# Side-chain changes in a minibinder against a DUF4160 protein

A site that mixes exposed hydrophobic side chains with acidic groups and open backbone poses a chemical problem: a binder must cover the nonpolar surface without leaving polar groups stranded. The target here was a DUF4160 domain-containing protein from Bacteriovoracaceae, and the binder was a helical minibinder of 84 residues. All structures and outcomes were computed, and nothing was measured.

Target sequence: MPKLYEYKGLVIFFYSNEHEPIHVHAQYGDTEGKIEIVLLMGQIVGLKYERVTGRKSLNRSKRLQFEKLVKVLADEIVQSWINYFVLHKKIITKKIDLKL

Starting binder: DMSEEEIEAVVRRAFNEYRDVSVAFYRRRDPRKARKIRKLFNDRFFREYKRIFKLAYKFFSGETAAPRAVEVINFRFRRHIDAL

In the starting model, the binder met the target mainly through helices 3 and 4 and the loop between them. Each round altered the working design, meaning the best one so far. Residues belong to the binder unless marked as the target's.

## Round 1: valine in place of Ala56, leucine in place of Val72

Here the two changes lowered predicted binding. On helix 3, Val56 touched target Val86 as alanine had. On helix 4, Leu72 kept target Trp81 and Ile82 and reached target Ile22 and Leu39, but the loop's Phe60 left target Trp81 for target Pro21. The added bulk may have disturbed neighbouring packing.

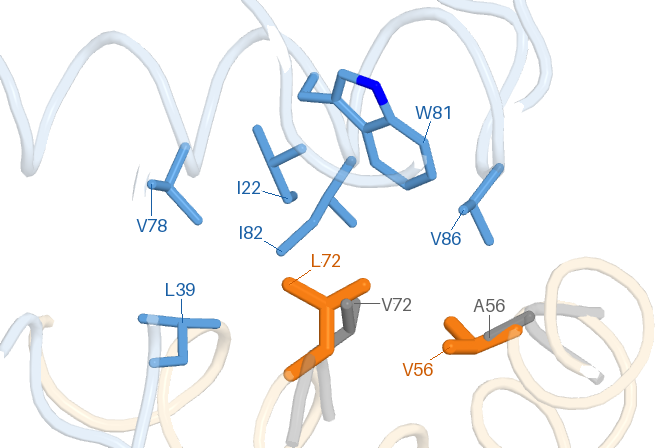
Leucine in place of Val72 and valine in place of Ala56, with old side chains gray, new ones orange, and target residues including Trp81, Ile82 and Val86 blue. In every panel, a dashed line is a polar contact in that particular model; some don't hold up in repeat predictions, and the text doesn't count them.

## Round 2: tyrosine in place of Phe59, glutamine in place of Phe75

With these changes, recognition of the target was predicted to deteriorate sharply, and no reliable pose emerged. Phe59 on helix 3 had met target His19, Trp81 and Phe85, while Phe75 on helix 4 had covered a patch including target Leu39, Ile44 and Val78. Losing that nonpolar cover was a plausible cause, though neither change was isolated.

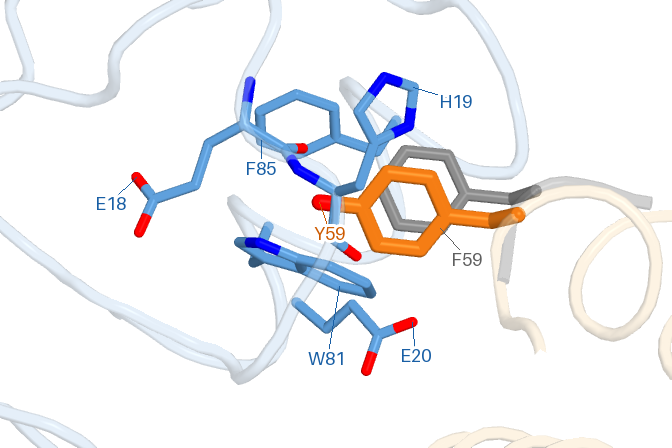
Tyrosine in place of Phe59, laid onto the earlier pose beside target His19, Trp81 and Phe85.

## Round 3: asparagine in place of Phe75, leucine in place of Arg78

Modelled engagement of the target by this variant waned greatly, leaving its placement uncertain. Helix 4 had given up both the Phe75 ring and the salt bridge from Arg78 to target Asp75, and either loss could have mattered.

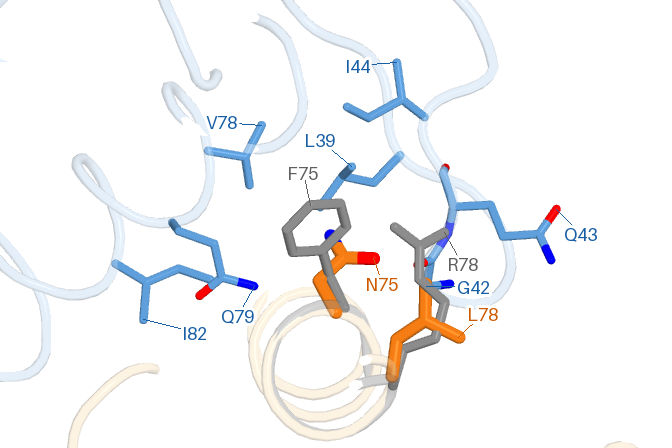
Asparagine in place of Phe75 and leucine in place of Arg78, overlaid on the earlier pose near target Leu39, Gln43 and Val78.

## Round 4: glutamine in place of Arg68

Applied to this binder, glutamine was predicted to benefit binding, and it entered the working design. Arg68 on helix 4 had formed a salt bridge with target Glu20, whereas Gln68 only grazed target Pro21. Elsewhere, Phe75 gained target Ile82, and Arg76 lost both a hydrogen bond to target Gln79 and its proximity to the like-charged target Lys89. A small repositioning may have outweighed the lost bridge.

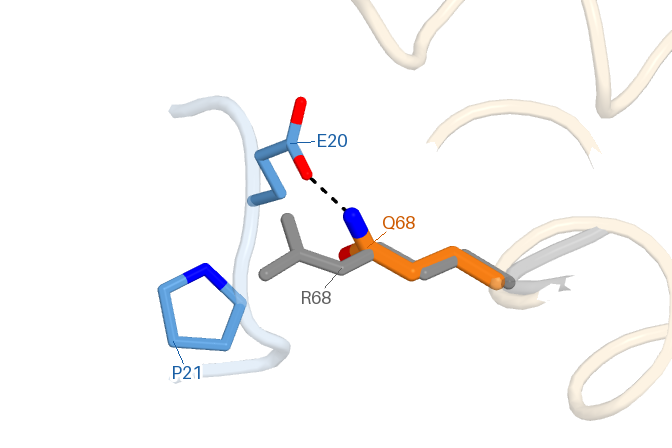
Glutamine in place of Arg68, with target Glu20 and Pro21.

## Round 5: aspartate in place of Val72

Here aspartate lowered predicted binding steeply, and the binder could not be placed with confidence. Val72 had rested against target Trp81 and Ile82. A carboxylate there would probably shed water without finding a compensating partner.

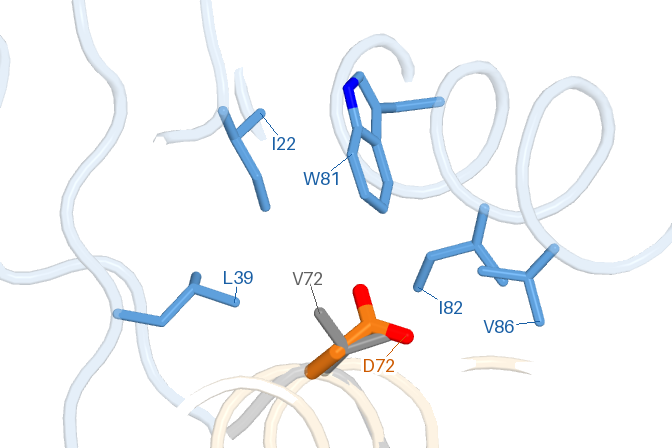
Aspartate in place of Val72, superimposed on the earlier pose near target Trp81 and Ile82.

## Round 6: valine in place of Glu71

With valine here, recognition was expected to deteriorate. Glu71 on helix 4 had lain against target Leu39 and Leu40 and hydrogen-bonded to the backbone of target Leu40 and Met41. Valine kept only target Leu39, and Tyr18 lost target Met41. The likely cost was a side chain unable to accept hydrogen bonds.

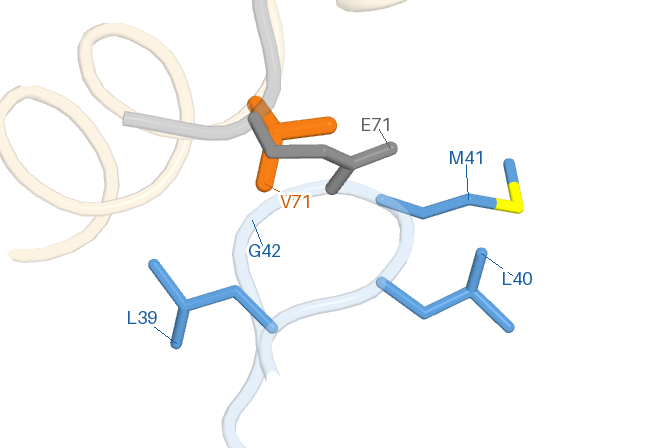
Valine in place of Glu71, with target Leu39, Leu40, Met41 and Gly42.

## Round 7: phenylalanine in place of Glu17

Computed engagement by the phenylalanine variant fell drastically, with no trustworthy pose. Glu17 on helix 1 had simply leaned on target Met41, a contact that did not explain so large an effect.

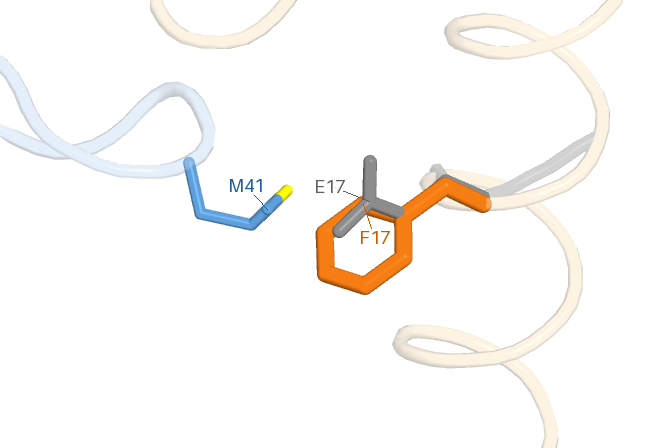
Phenylalanine in place of Glu17, laid onto the earlier pose beside target Met41.

## Round 8: tyrosine in place of Phe59, histidine in place of Ser61, methionine in place of Glu71, phenylalanine in place of Arg78

Together, these changes were predicted to be highly detrimental to binding, and the pose became uncertain. Phe59 had touched target Phe85, while Ser61 in the loop had no steady partner. Methionine and phenylalanine could not reproduce Glu71's hydrogen bonds or Arg78's links to target Asp75 and the backbone of target Gly42. Those polar losses may have contributed.

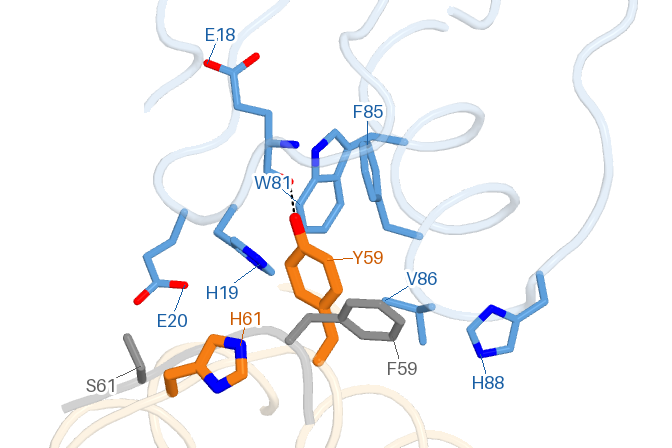
Tyrosine in place of Phe59 and histidine in place of Ser61, near target His19, Glu20, Trp81 and Phe85.

## Round 9: leucine in place of Val72

Here leucine alone lowered predicted binding. It added target Ile22 to valine's contacts, but Tyr18 lost target Met41, Phe75 lost target Ile82, and Glu71 lost its hydrogen bond to target Leu40. Arg76 reached target Asn83 but again approached target Lys89. As in round 1, a larger side chain seemed to gain contact at its neighbours' expense.

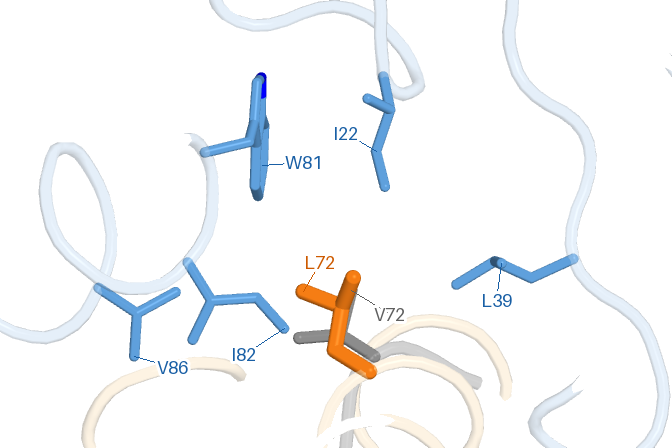
Leucine in place of Val72, with target Ile22, Trp81 and Ile82.

## Round 10: leucine in place of Val21, arginine in place of Leu55 and Ala56, threonine in place of Asn74

With this set, recognition was predicted to deteriorate severely, and no dependable arrangement was found. Val21 had contacted target Met41 and Ala56 target Val86, while Leu55 and Asn74 only skimmed the target. Arginine may have been too large for alanine's space, but the causes could not be separated.

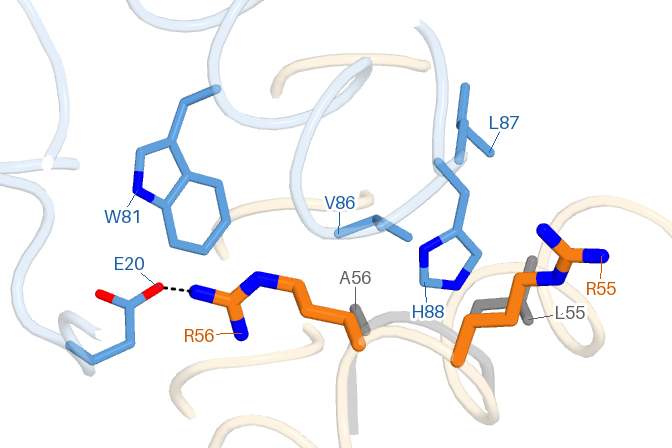
Arginine in place of Ala56 and Leu55, near target Trp81, Val86 and Leu87.

## Round 11: aspartate in place of Phe60, lysine in place of Arg79

Modelled engagement by this variant waned. Phe60 had lain against target Trp81, whereas Asp60 brought negative charge close to target Glu20. Lys79 on helix 4, like arginine, made only glancing contact, and Glu71 lost its hydrogen bond to target Leu40. Trading aromatic packing for repulsion was the likelier cause.

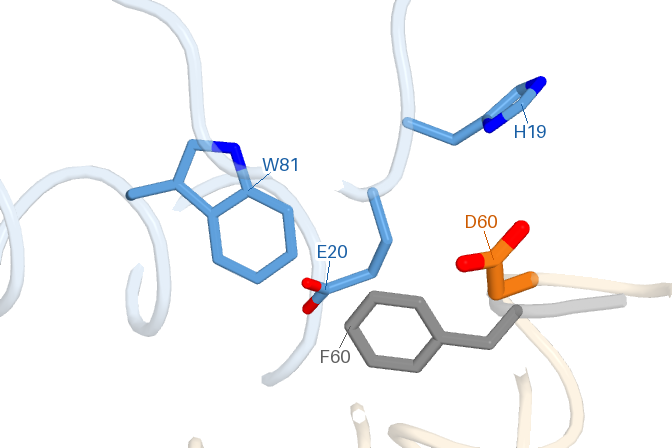
Aspartate in place of Phe60, with target His19, Glu20 and Trp81.

## Round 12: threonine in place of Glu17, leucine in place of Phe59, methionine in place of Glu71, serine in place of Arg79

Applied together, these changes were predicted to be detrimental to binding. Leu59 added contacts with target His19 and Val86, but Met71 lacked glutamate's hydrogen bonds, and Thr17 and Ser79 had no steady partners. Tyr18 and Val21 also left target Met41. Weaker anchoring there probably outweighed the gains, consistent with round 6.

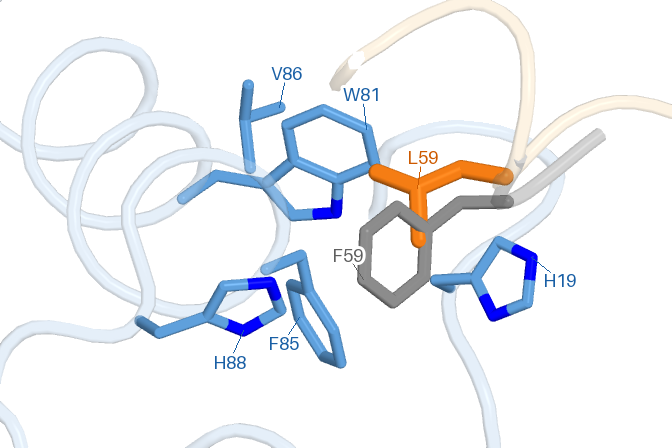
Leucine in place of Phe59, near target His19, Phe85 and Val86.

## Round 13: methionine in place of Tyr49, glutamine in place of Phe59

Here the pair raised predicted binding greatly, and both changes were carried forward. Position 49 on helix 3 had no steady target contact before or after. Gln59 kept target Phe85 and added target Trp81. Hydrogen bonds involving backbone appeared between Tyr18 and target Met41 and between Lys58 and target His19, although some other contacts lapsed. Helix 3 may have settled more favorably, but neither change could be credited alone.

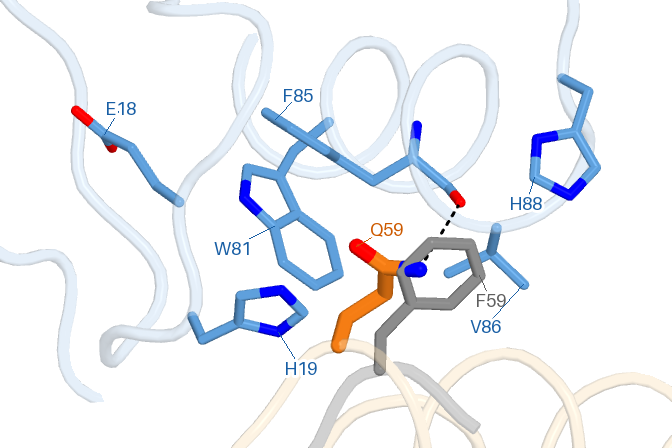
Glutamine in place of Phe59, near target His19, Trp81 and Phe85.

## Round 14: lysine in place of Glu17

With lysine here, recognition was expected to continue essentially unaltered, so Glu17 stayed. Glutamate by now had no steady target contact, and lysine reached target Met41. That extra touch apparently added little.

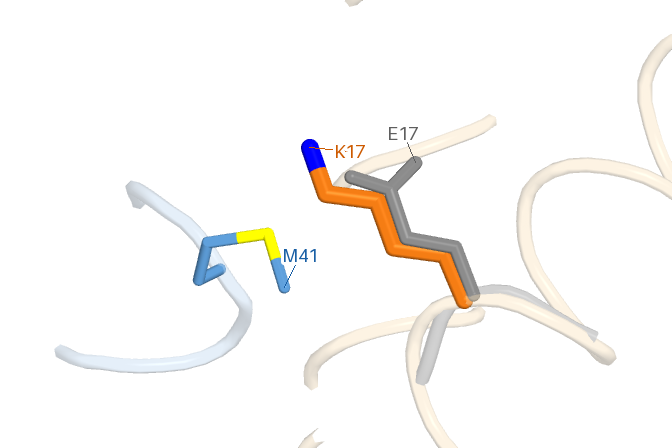
Lysine in place of Glu17, beside target Met41.

## Round 15: arginine in place of Asp43, tyrosine in place of Ile52, arginine in place of Leu55, valine in place of Arg76

Predicted engagement by this variant intensified, and it became the working design. On helix 3, Tyr52 covered target Ile82, Val86 and Leu87, a patch isoleucine had scarcely reached. Arg55 retained target Val86, hydrogen-bonded to its backbone and added target His88. Position 43 still had no steady partner.

Val76 gave up arginine's hydrogen bond to target Gln79 and only brushed target Ile82, while Arg79 gained a salt bridge to target Glu76. Broader hydrophobic cover and new polar pairing plausibly shared the credit.

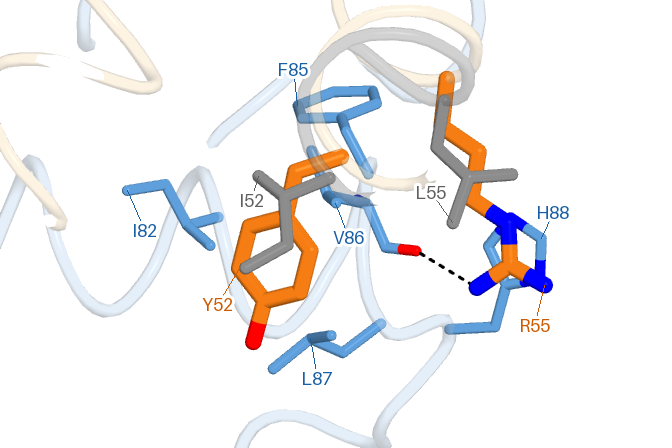
Arginine in place of Leu55 and tyrosine in place of Ile52, with target Ile82, Val86, Leu87 and His88.

## Round 16: isoleucine in place of Tyr52, glutamine in place of Phe75

This pair was predicted to be strongly detrimental to binding. Both positions lost target Ile82. Gln75 hydrogen-bonded to the backbone of target Gly42 but also left target Asp75 and Gln79, and Arg79 lost its salt bridges to target Asp75 and Glu76. The new bond seemingly could not repay the lost aromatic packing and charge pairing.

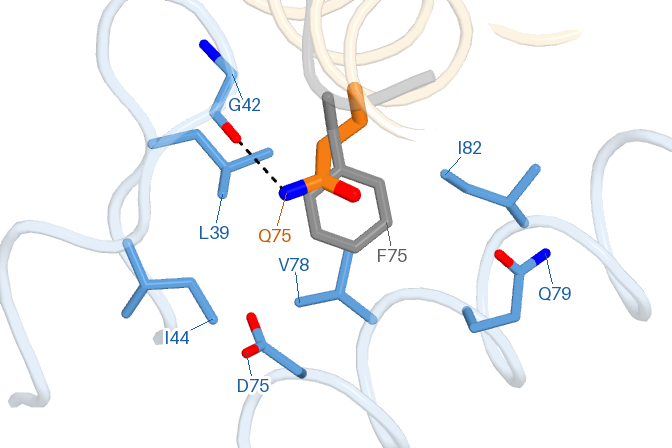
Glutamine in place of Phe75, near target Leu39, Gly42, Val78 and Ile82.

## Round 17: alanine in place of Val76

Here alanine kept predicted binding about steady, and Val76 was retained. Valine's faint contact with target Ile82 disappeared, suggesting that it had contributed little.

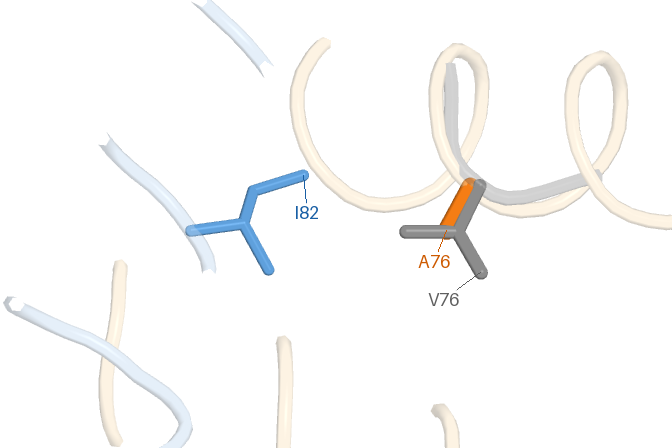
Alanine in place of Val76, beside target Ile82.

## The final design

The best design came from round 15, with a confidently modelled interface and far better predicted binding than the start. It carried Gln68 from round 4, Met49 and Gln59 from round 13, and Arg43, Tyr52, Arg55 and Val76 from round 15.

Final binder: DMSEEEIEAVVRRAFNEYRDVSVAFYRRRDPRKARKIRKLFNRRFFREMKRYFKRAYKQFSGETAAPQAVEVINFVFRRHIDAL

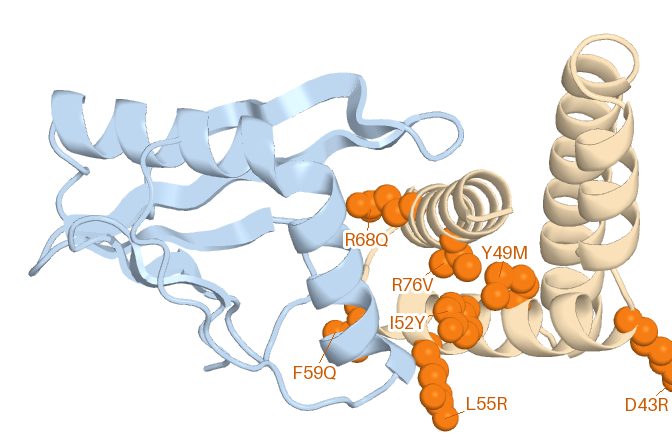
The whole final complex, with the target pale blue, the binder pale orange and side chains that differ from the start as orange spheres.

## What this target wants from a binder

The predictions favored a closely fitted hydrophobic center: a compact valine at 72 against target Trp81 and Ile82, Phe75 over target Leu39, Val78 and Ile82, Tyr52 over target Val86 and Leu87, and Phe60 beside target Trp81. The evidence for these aromatic rings came only from combined changes.

Around that center, they favored polar side chains with suitable partners: Glu71 for the backbone of target Met41 and Gly42, Arg55 for the backbone of target Val86, and Arg78 and Arg79 for the acidic patch at target Asp75 and Glu76. Glutamine was preferred at 68, even at the cost of a salt bridge, and at 59 when accompanied by Met49.

The predictions disfavored negative charge or extra bulk at 72, a nonpolar residue at 71, phenylalanine at 17, and combinations that put aspartate at 60 or an amide at 75. Added contacts tended to be favored only when the main packing and hydrogen bonds survived.